Nanobody edits against a DUF448 domain-containing protein

The target was a DUF448 domain-containing protein from a Clostridiales bacterium, possibly just one domain of it.

Target sequence: MTGKKVPMRTCIACRACKEKKDLLRIVKTNEGIVPDASGKLSGRGAYVCYDSVCVAKMKKTKALNRAFSCDVPESVYDGIEEAIKSENKS

Starting nanobody sequence: QVQLQESGGGLVQPGGSLRLSCAASGLPFSFYKFGWFRQAPGKEREFVAMITSLRLRTDYADSVKGRFTISRDNGKNTVYLQMDSLKPEDTAVYYCAAQSVKPKGPLPYQVGLSWGQGTQVTVSS

The target's site combined a helical stretch from Ser75 to Glu87, strand residues Leu24, Ile33, Val34 and Pro35, and loop residues Ala37, Leu41, Tyr50 and Lys89. The binder approached it with all three CDR loops. Numbering runs sequentially along each chain, without an antibody scheme.

The structures and binding effects described here, however believable, were all computed and never measured. Each mutant was made from and compared with the reference, meaning the best design up to that point.

Mutant 1. T52R and K104R left the binder's predicted hold looser than that of the reference, here the starting design. In CDR2, Thr52 had hydrogen-bonded to the target's Glu87 and rested against it, while Lys104 in CDR3 had no lasting contact. The mutant could not be placed reliably. Arginine complements glutamate in charge, but may have been too long to replace a short, close-range hydroxyl bond.

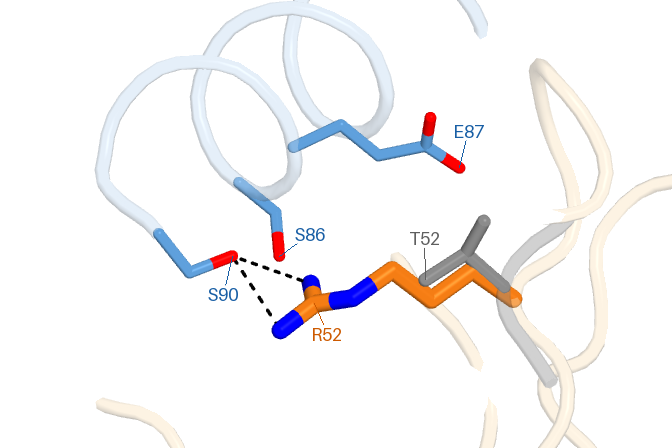
T52R near the target's Ser86, Glu87 and Ser90, with the old side chain gray, the new one orange and target residues blue. Here and below, any dashes link polar atoms that lie close in one sampled model; the text counts only contacts that most of the models share.

Mutant 2. S30M with F31S was computed to be strongly negative for binding. In CDR1, Ser30 had hydrogen-bonded to the backbone of the target's Pro35, and Phe31 had covered the target's Val34, Pro35, Gly79 and Ile80. No dependable pose emerged. A small polar serine would leave that nonpolar patch exposed, though methionine may have shared the blame.

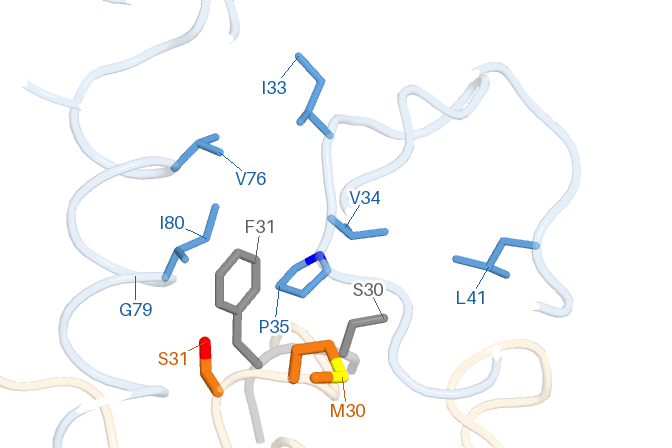
F31S and S30M beside the target's Val34, Pro35, Gly79 and Ile80.

Mutant 3. With S30K and F31H, predicted binding went down sharply. The same CDR1 contacts were at stake, and again the binder's placement was uncertain. Histidine kept a ring but made it smaller and more polar, and lysine added charge. Both were plausibly poor partners for the hydrocarbon surface of the target's Val34, Pro35 and Ile80.

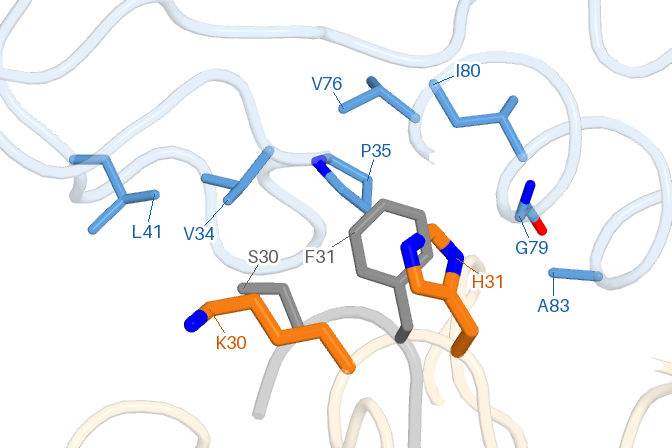
F31H and S30K near the target's Val34, Pro35, Leu41 and Ile80.

Mutant 4. R55G and Y109G tightened the modelled hold, and this mutant became the reference. Arg55 in CDR2 had lain against the target's Tyr50 and bonded through its backbone to Glu87, which the new glycine only grazed. Position 109 in CDR3 had no stable contact in either form. The binder's Leu56 now met the target's Tyr50 and Glu87, and its Ser30 reached Val34, although its Lys33 and Ser53 lost hydrogen bonds. Glycine's flexibility may have let CDR2 settle differently, but neither edit was tested alone.

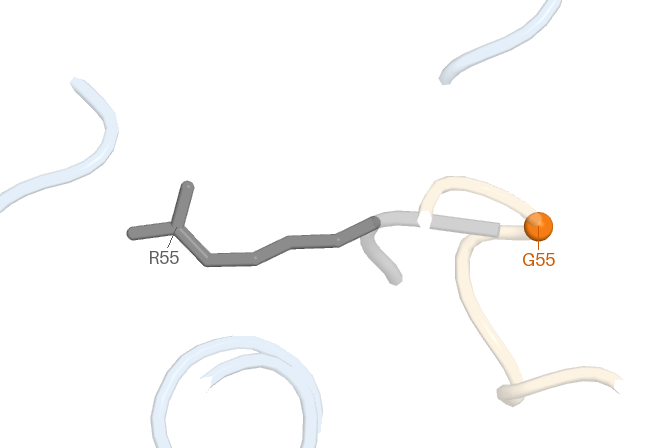
The R55G position, with the old binder laid onto the new pose and no target residue near enough to draw.

Mutant 5. S30P with S53A was computed to be positive for binding, and both were carried into the new reference. Pro30 kept serine's contacts with the target's Val34 and Pro35, offering them a rigid nonpolar ring. In CDR2, Ala53 brushed the target's Ala83 and Glu87 much as serine had, and the binder's Leu54 gained contact with the target's Tyr50. Shedding hydroxyls that no longer bonded to the target could have helped at either position.

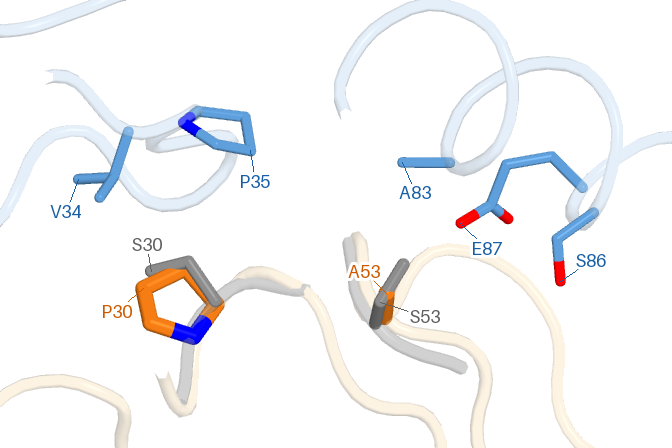
S30P and S53A with the target's Val34, Pro35, Ala83, Ser86 and Glu87.

Mutant 6. With P28T and S100D, predicted binding stayed about where it was, so neither was kept. Neither original residue had engaged the target steadily. Thr28 in CDR1 just reached the target's Val34, and Asp100 in CDR3 found no partner. Contacts shifted elsewhere, but the edits themselves seemed too peripheral to matter much.

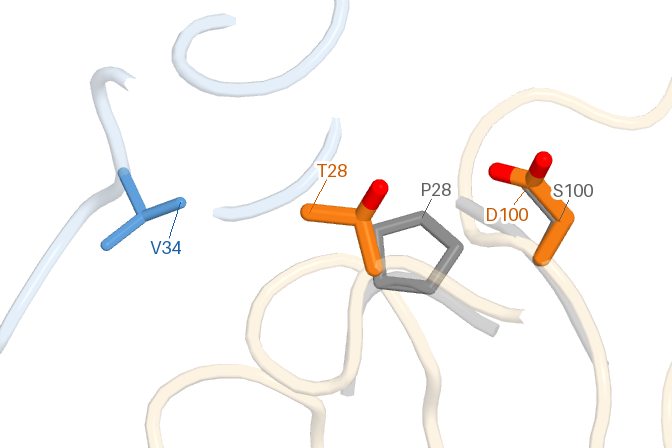
P28T and S100D, shown with the target's Val34.

Mutant 7. T52L and R57I left the predicted hold much looser. Leu52 lay against the target's Ser86 and Glu87 but could not reproduce threonine's hydrogen bond. Arg57 in CDR2 had bonded to the target's backbone at Ser86, Glu87 and Lys89, whereas isoleucine merely leaned on Glu87. New backbone bonds from the binder's Ala53 and Gly55 did not compensate. The polar end of this helix apparently needed side chains that donate hydrogen bonds.

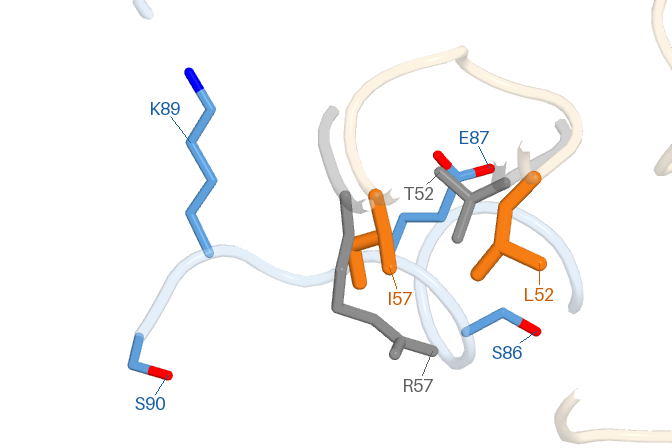
R57I and T52L beside the target's Ser86, Glu87, Lys89 and Ser90.

Mutant 8. The computed outcome of G55V with P103R was strongly negative for binding. Gly55 had skimmed the target's Glu87, and Pro103 in CDR3 had rested on the target's Glu82. The mutant had no trustworthy pose, so contacts could not explain the result. One possibility was that branched valine resisted a loop shape open to glycine.

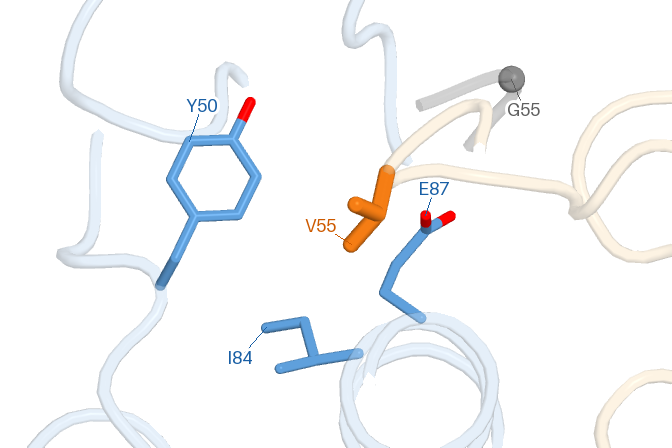
G55V laid onto the earlier design's pose, near the target's Tyr50, Ile84 and Glu87.

Mutant 9. With F31W and T52H, predicted binding went down. Trp31 kept phenylalanine's contacts and added the target's Val76. His52 stayed against the target's Glu87 but lacked threonine's hydrogen bond. The binder's Val101, Lys102 and Pro103 also lost contacts with the target's helix at Gly79 and Glu82. Those losses probably outweighed the wider reach of tryptophan and the new CDR2 backbone bonds to Glu87.

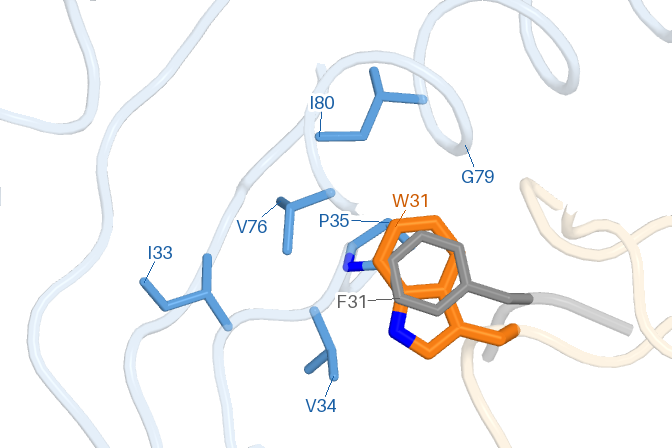
F31W among the target's Val34, Pro35, Val76, Gly79 and Ile80.

Mutant 10. R57Q and P103D left the modelled hold essentially as it was, and the reference stood. Gln57 still met the target's Glu87 and bonded to it through its own backbone, but lacked arginine's bonds to the target's backbone. Asp103 gave up proline's contact with the target's Glu82. These losses cost surprisingly little, suggesting that neither original residue was indispensable.

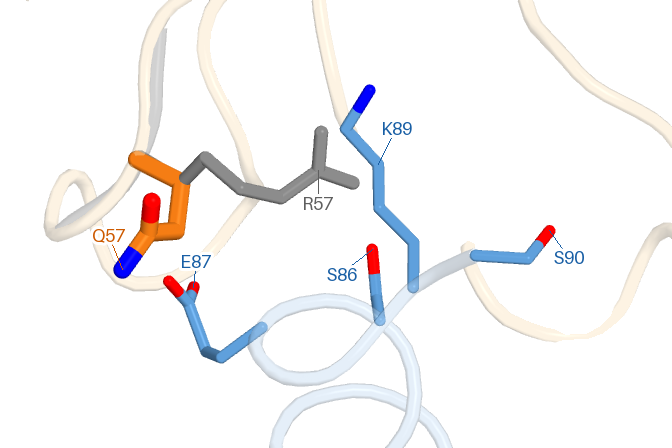
R57Q near the target's Ser86, Glu87, Lys89 and Ser90.

Mutant 11. P30Y with L56Y was computed to be strongly negative for binding. Tyr30 kept proline's contacts and extended to the target's Leu41. In CDR2, Tyr56 kept leucine's contacts, reached the target's Ala37 and formed hydrogen bonds to Tyr50 and Glu87, while the binder's Leu54 lost touch with Tyr50. This richer set of contacts did not explain the drop, although accommodating the bulky rings may have strained the loops.

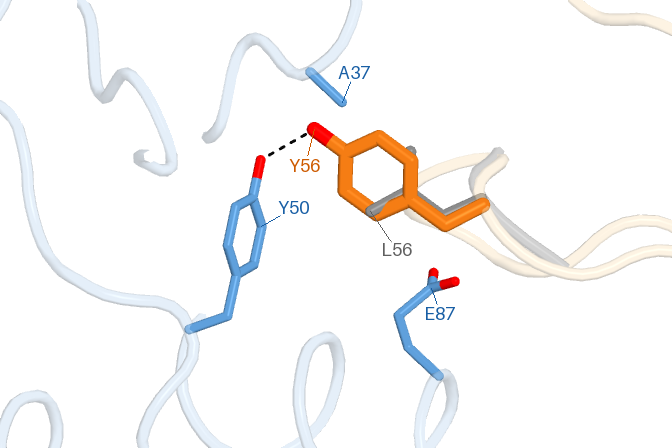
L56Y beside the target's Ala37, Tyr50 and Glu87.

Mutant 12. With P30W and K33Q, predicted binding fell steeply. Trp30 spread beyond proline's footprint onto the target's Gly79 and Ile80, and the binder's Phe31 lost the target's Val34, Pro35 and Ile80. Gln33 in CDR1 dropped lysine's faint contact with the target's Ser86. Tryptophan appeared to have displaced a well-fitted neighbour by competing for the same patch.

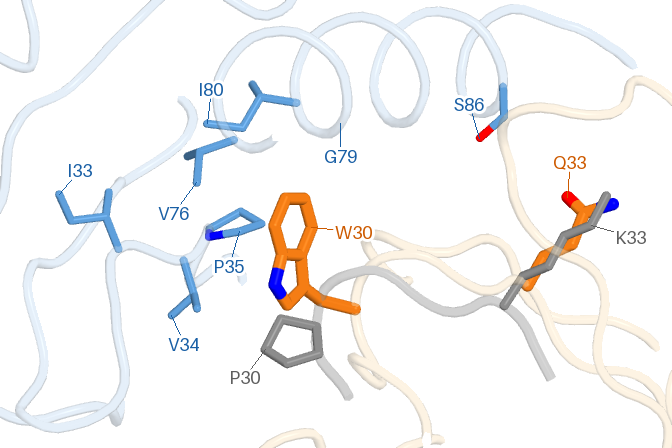
P30W and K33Q with the target's Val34, Pro35, Gly79, Ile80 and Ser86.

Mutant 13. K33N and L56H loosened the predicted hold. Asn33, like lysine, only brushed the target's Ser86. His56 retained leucine's contacts with the target's Tyr50 and Glu87 and added a backbone bond to the latter. Contacts offered no clear cause, though lost positive charge near an acidic helix, or a more polar neighbour for Tyr50, might have contributed.

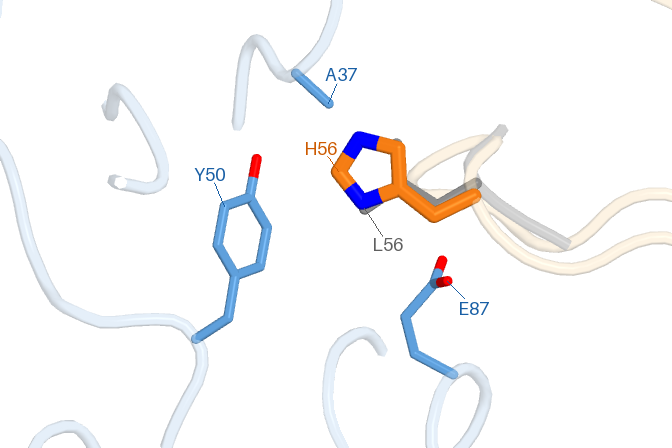
L56H near the target's Ala37, Tyr50 and Glu87.

Mutant 14. The computed outcome of K33I with L54D was strongly negative for binding. Lys33 had been marginal, but Leu54 in CDR2 had nestled among the target's Leu24, Pro35, Tyr50, Ala83 and Ile84, with its backbone bonded to Glu87. No reliable pose remained. Aspartate was the likelier cause, since it would bury a negative charge in a nonpolar pocket beside a glutamate.

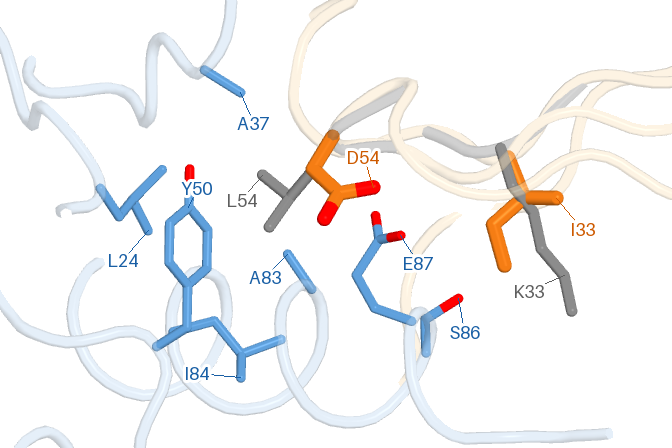
L54D and K33I laid onto the earlier design's pose, with the target's Leu24, Tyr50, Ile84, Ser86 and Glu87.

Mutant 15. With P28T and P103V, predicted binding went up, making this the new reference. Thr28 again made a glancing contact with the target's Val34, and Val103 lost proline's contact with the target's Glu82. The binder's Val101 took over from Lys102 against the target's Gly79. These small shifts did not account for the gain. Removing prolines may have relaxed the loops, but P28T had brought no benefit alongside S100D, and neither edit was isolated.

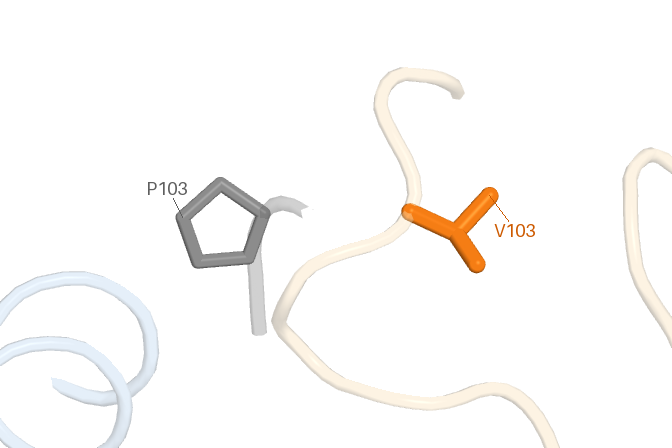
The P103V position, with the old binder laid onto the new pose and no target residue within drawing range.

Mutant 16. K33Y and K104A left the modelled hold looser. Tyr33 pressed on the target's Ser86, which lysine had scarcely reached, and position 104 remained without a steady partner. Contacts did not explain the decline. Both edits removed positive charge, perhaps weakening longer-range attraction to the target's Asp78, Glu82 and Glu87.

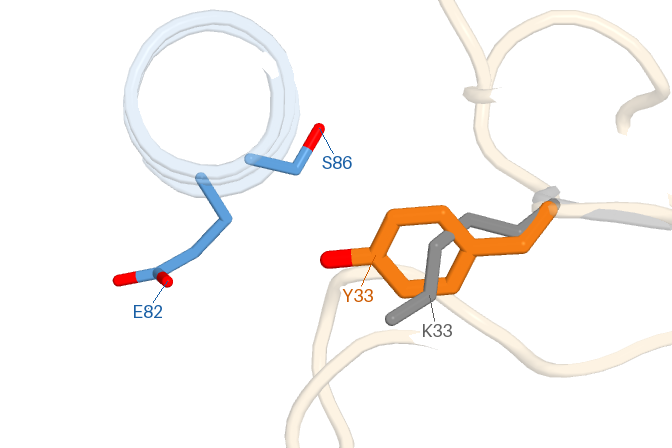
K33Y beside the target's Glu82 and Ser86.

Mutant 17. L54W with R57Q was computed to be strongly negative for binding. Leu54 had filled the target's pocket, and Arg57 had bonded to the target's Ser86 and Glu87, despite lying near the like charge of Lys89. The mutant's placement was uncertain. Because R57Q had been tolerated in mutant 10, suspicion fell on tryptophan being too large for the pocket.

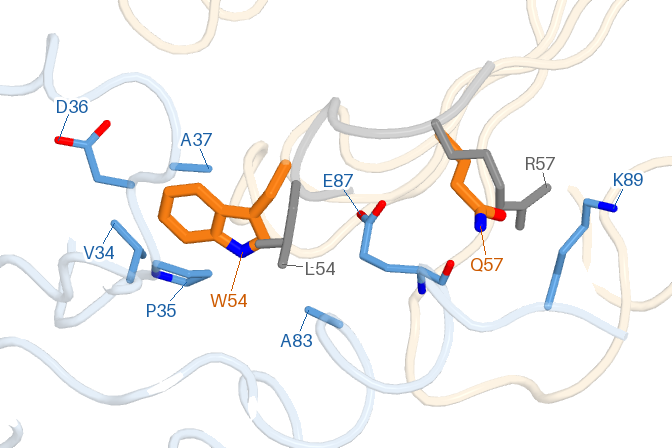
L54W and R57Q laid onto the earlier design's pose, near the target's Pro35, Ala37, Ala83, Glu87 and Lys89.

Mutant 18. With L54Y and L56M, predicted binding dropped sharply. The leucines had occupied the target's pocket and the adjoining surface of Tyr50 and Glu87, and their replacements gave no credible pose. Methionine was the milder substitution, so the rigid, polar-tipped tyrosine was the likelier misfit.

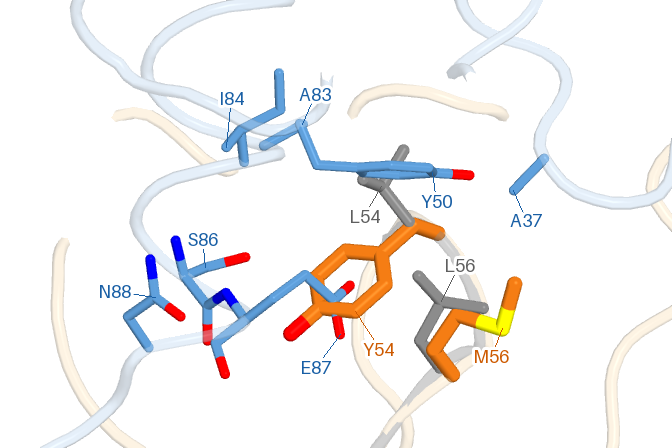
L54Y and L56M laid onto the earlier design's pose, with the target's Tyr50, Ala83, Ile84 and Glu87.

The best design overall was mutant 15, carrying P28T, S30P, S53A, R55G, P103V and Y109G. It was predicted to bind far better than the start, with a confidently modelled interface.

Final sequence: QVQLQESGGGLVQPGGSLRLSCAASGLTFPFYKFGWFRQAPGKEREFVAMITALGLRTDYADSVKGRFTISRDNGKNTVYLQMDSLKPEDTAVYYCAAQSVKVKGPLPGQVGLSWGQGTQVTVSS

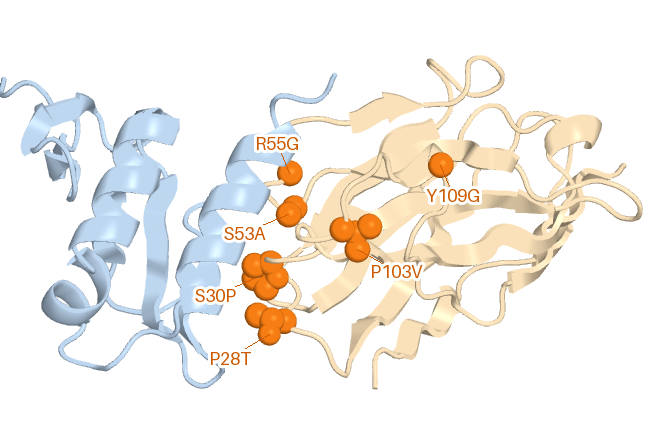
The whole final complex, with the target pale blue, the binder pale orange and side chains that differ from the start as orange spheres.

The predictions favored a binder with two well-fitted nonpolar anchors. Its Phe31, beside a compact Pro30, covered the target's Val34, Pro35, Val76, Gly79 and Ile80. Its Leu54 filled the pocket formed by the target's Leu24, Pro35, Ala83 and Ile84, with Leu56 alongside on the target's Tyr50.

Around the target's Glu87, they favored a short hydrogen-bond donor at binder position 52, as threonine provided, and a polar side chain at 57, either arginine or glutamine. Small residues at 53 and 55 accompanied the gains. In CDR3, Val101 lay along the target's helix and Lys102 bonded to the backbone of the target's Ser75.

Although paired edits left individual blame uncertain, the predictions argued against charge or aromatic bulk at binder position 54, small or polar residues at 31, large side chains at 30 and 52, and rings at 56. Every mutant lacking Lys33 also fared worse. Snug anchors and preserved hydrogen bonding at position 52 appeared to matter more than extra contacts.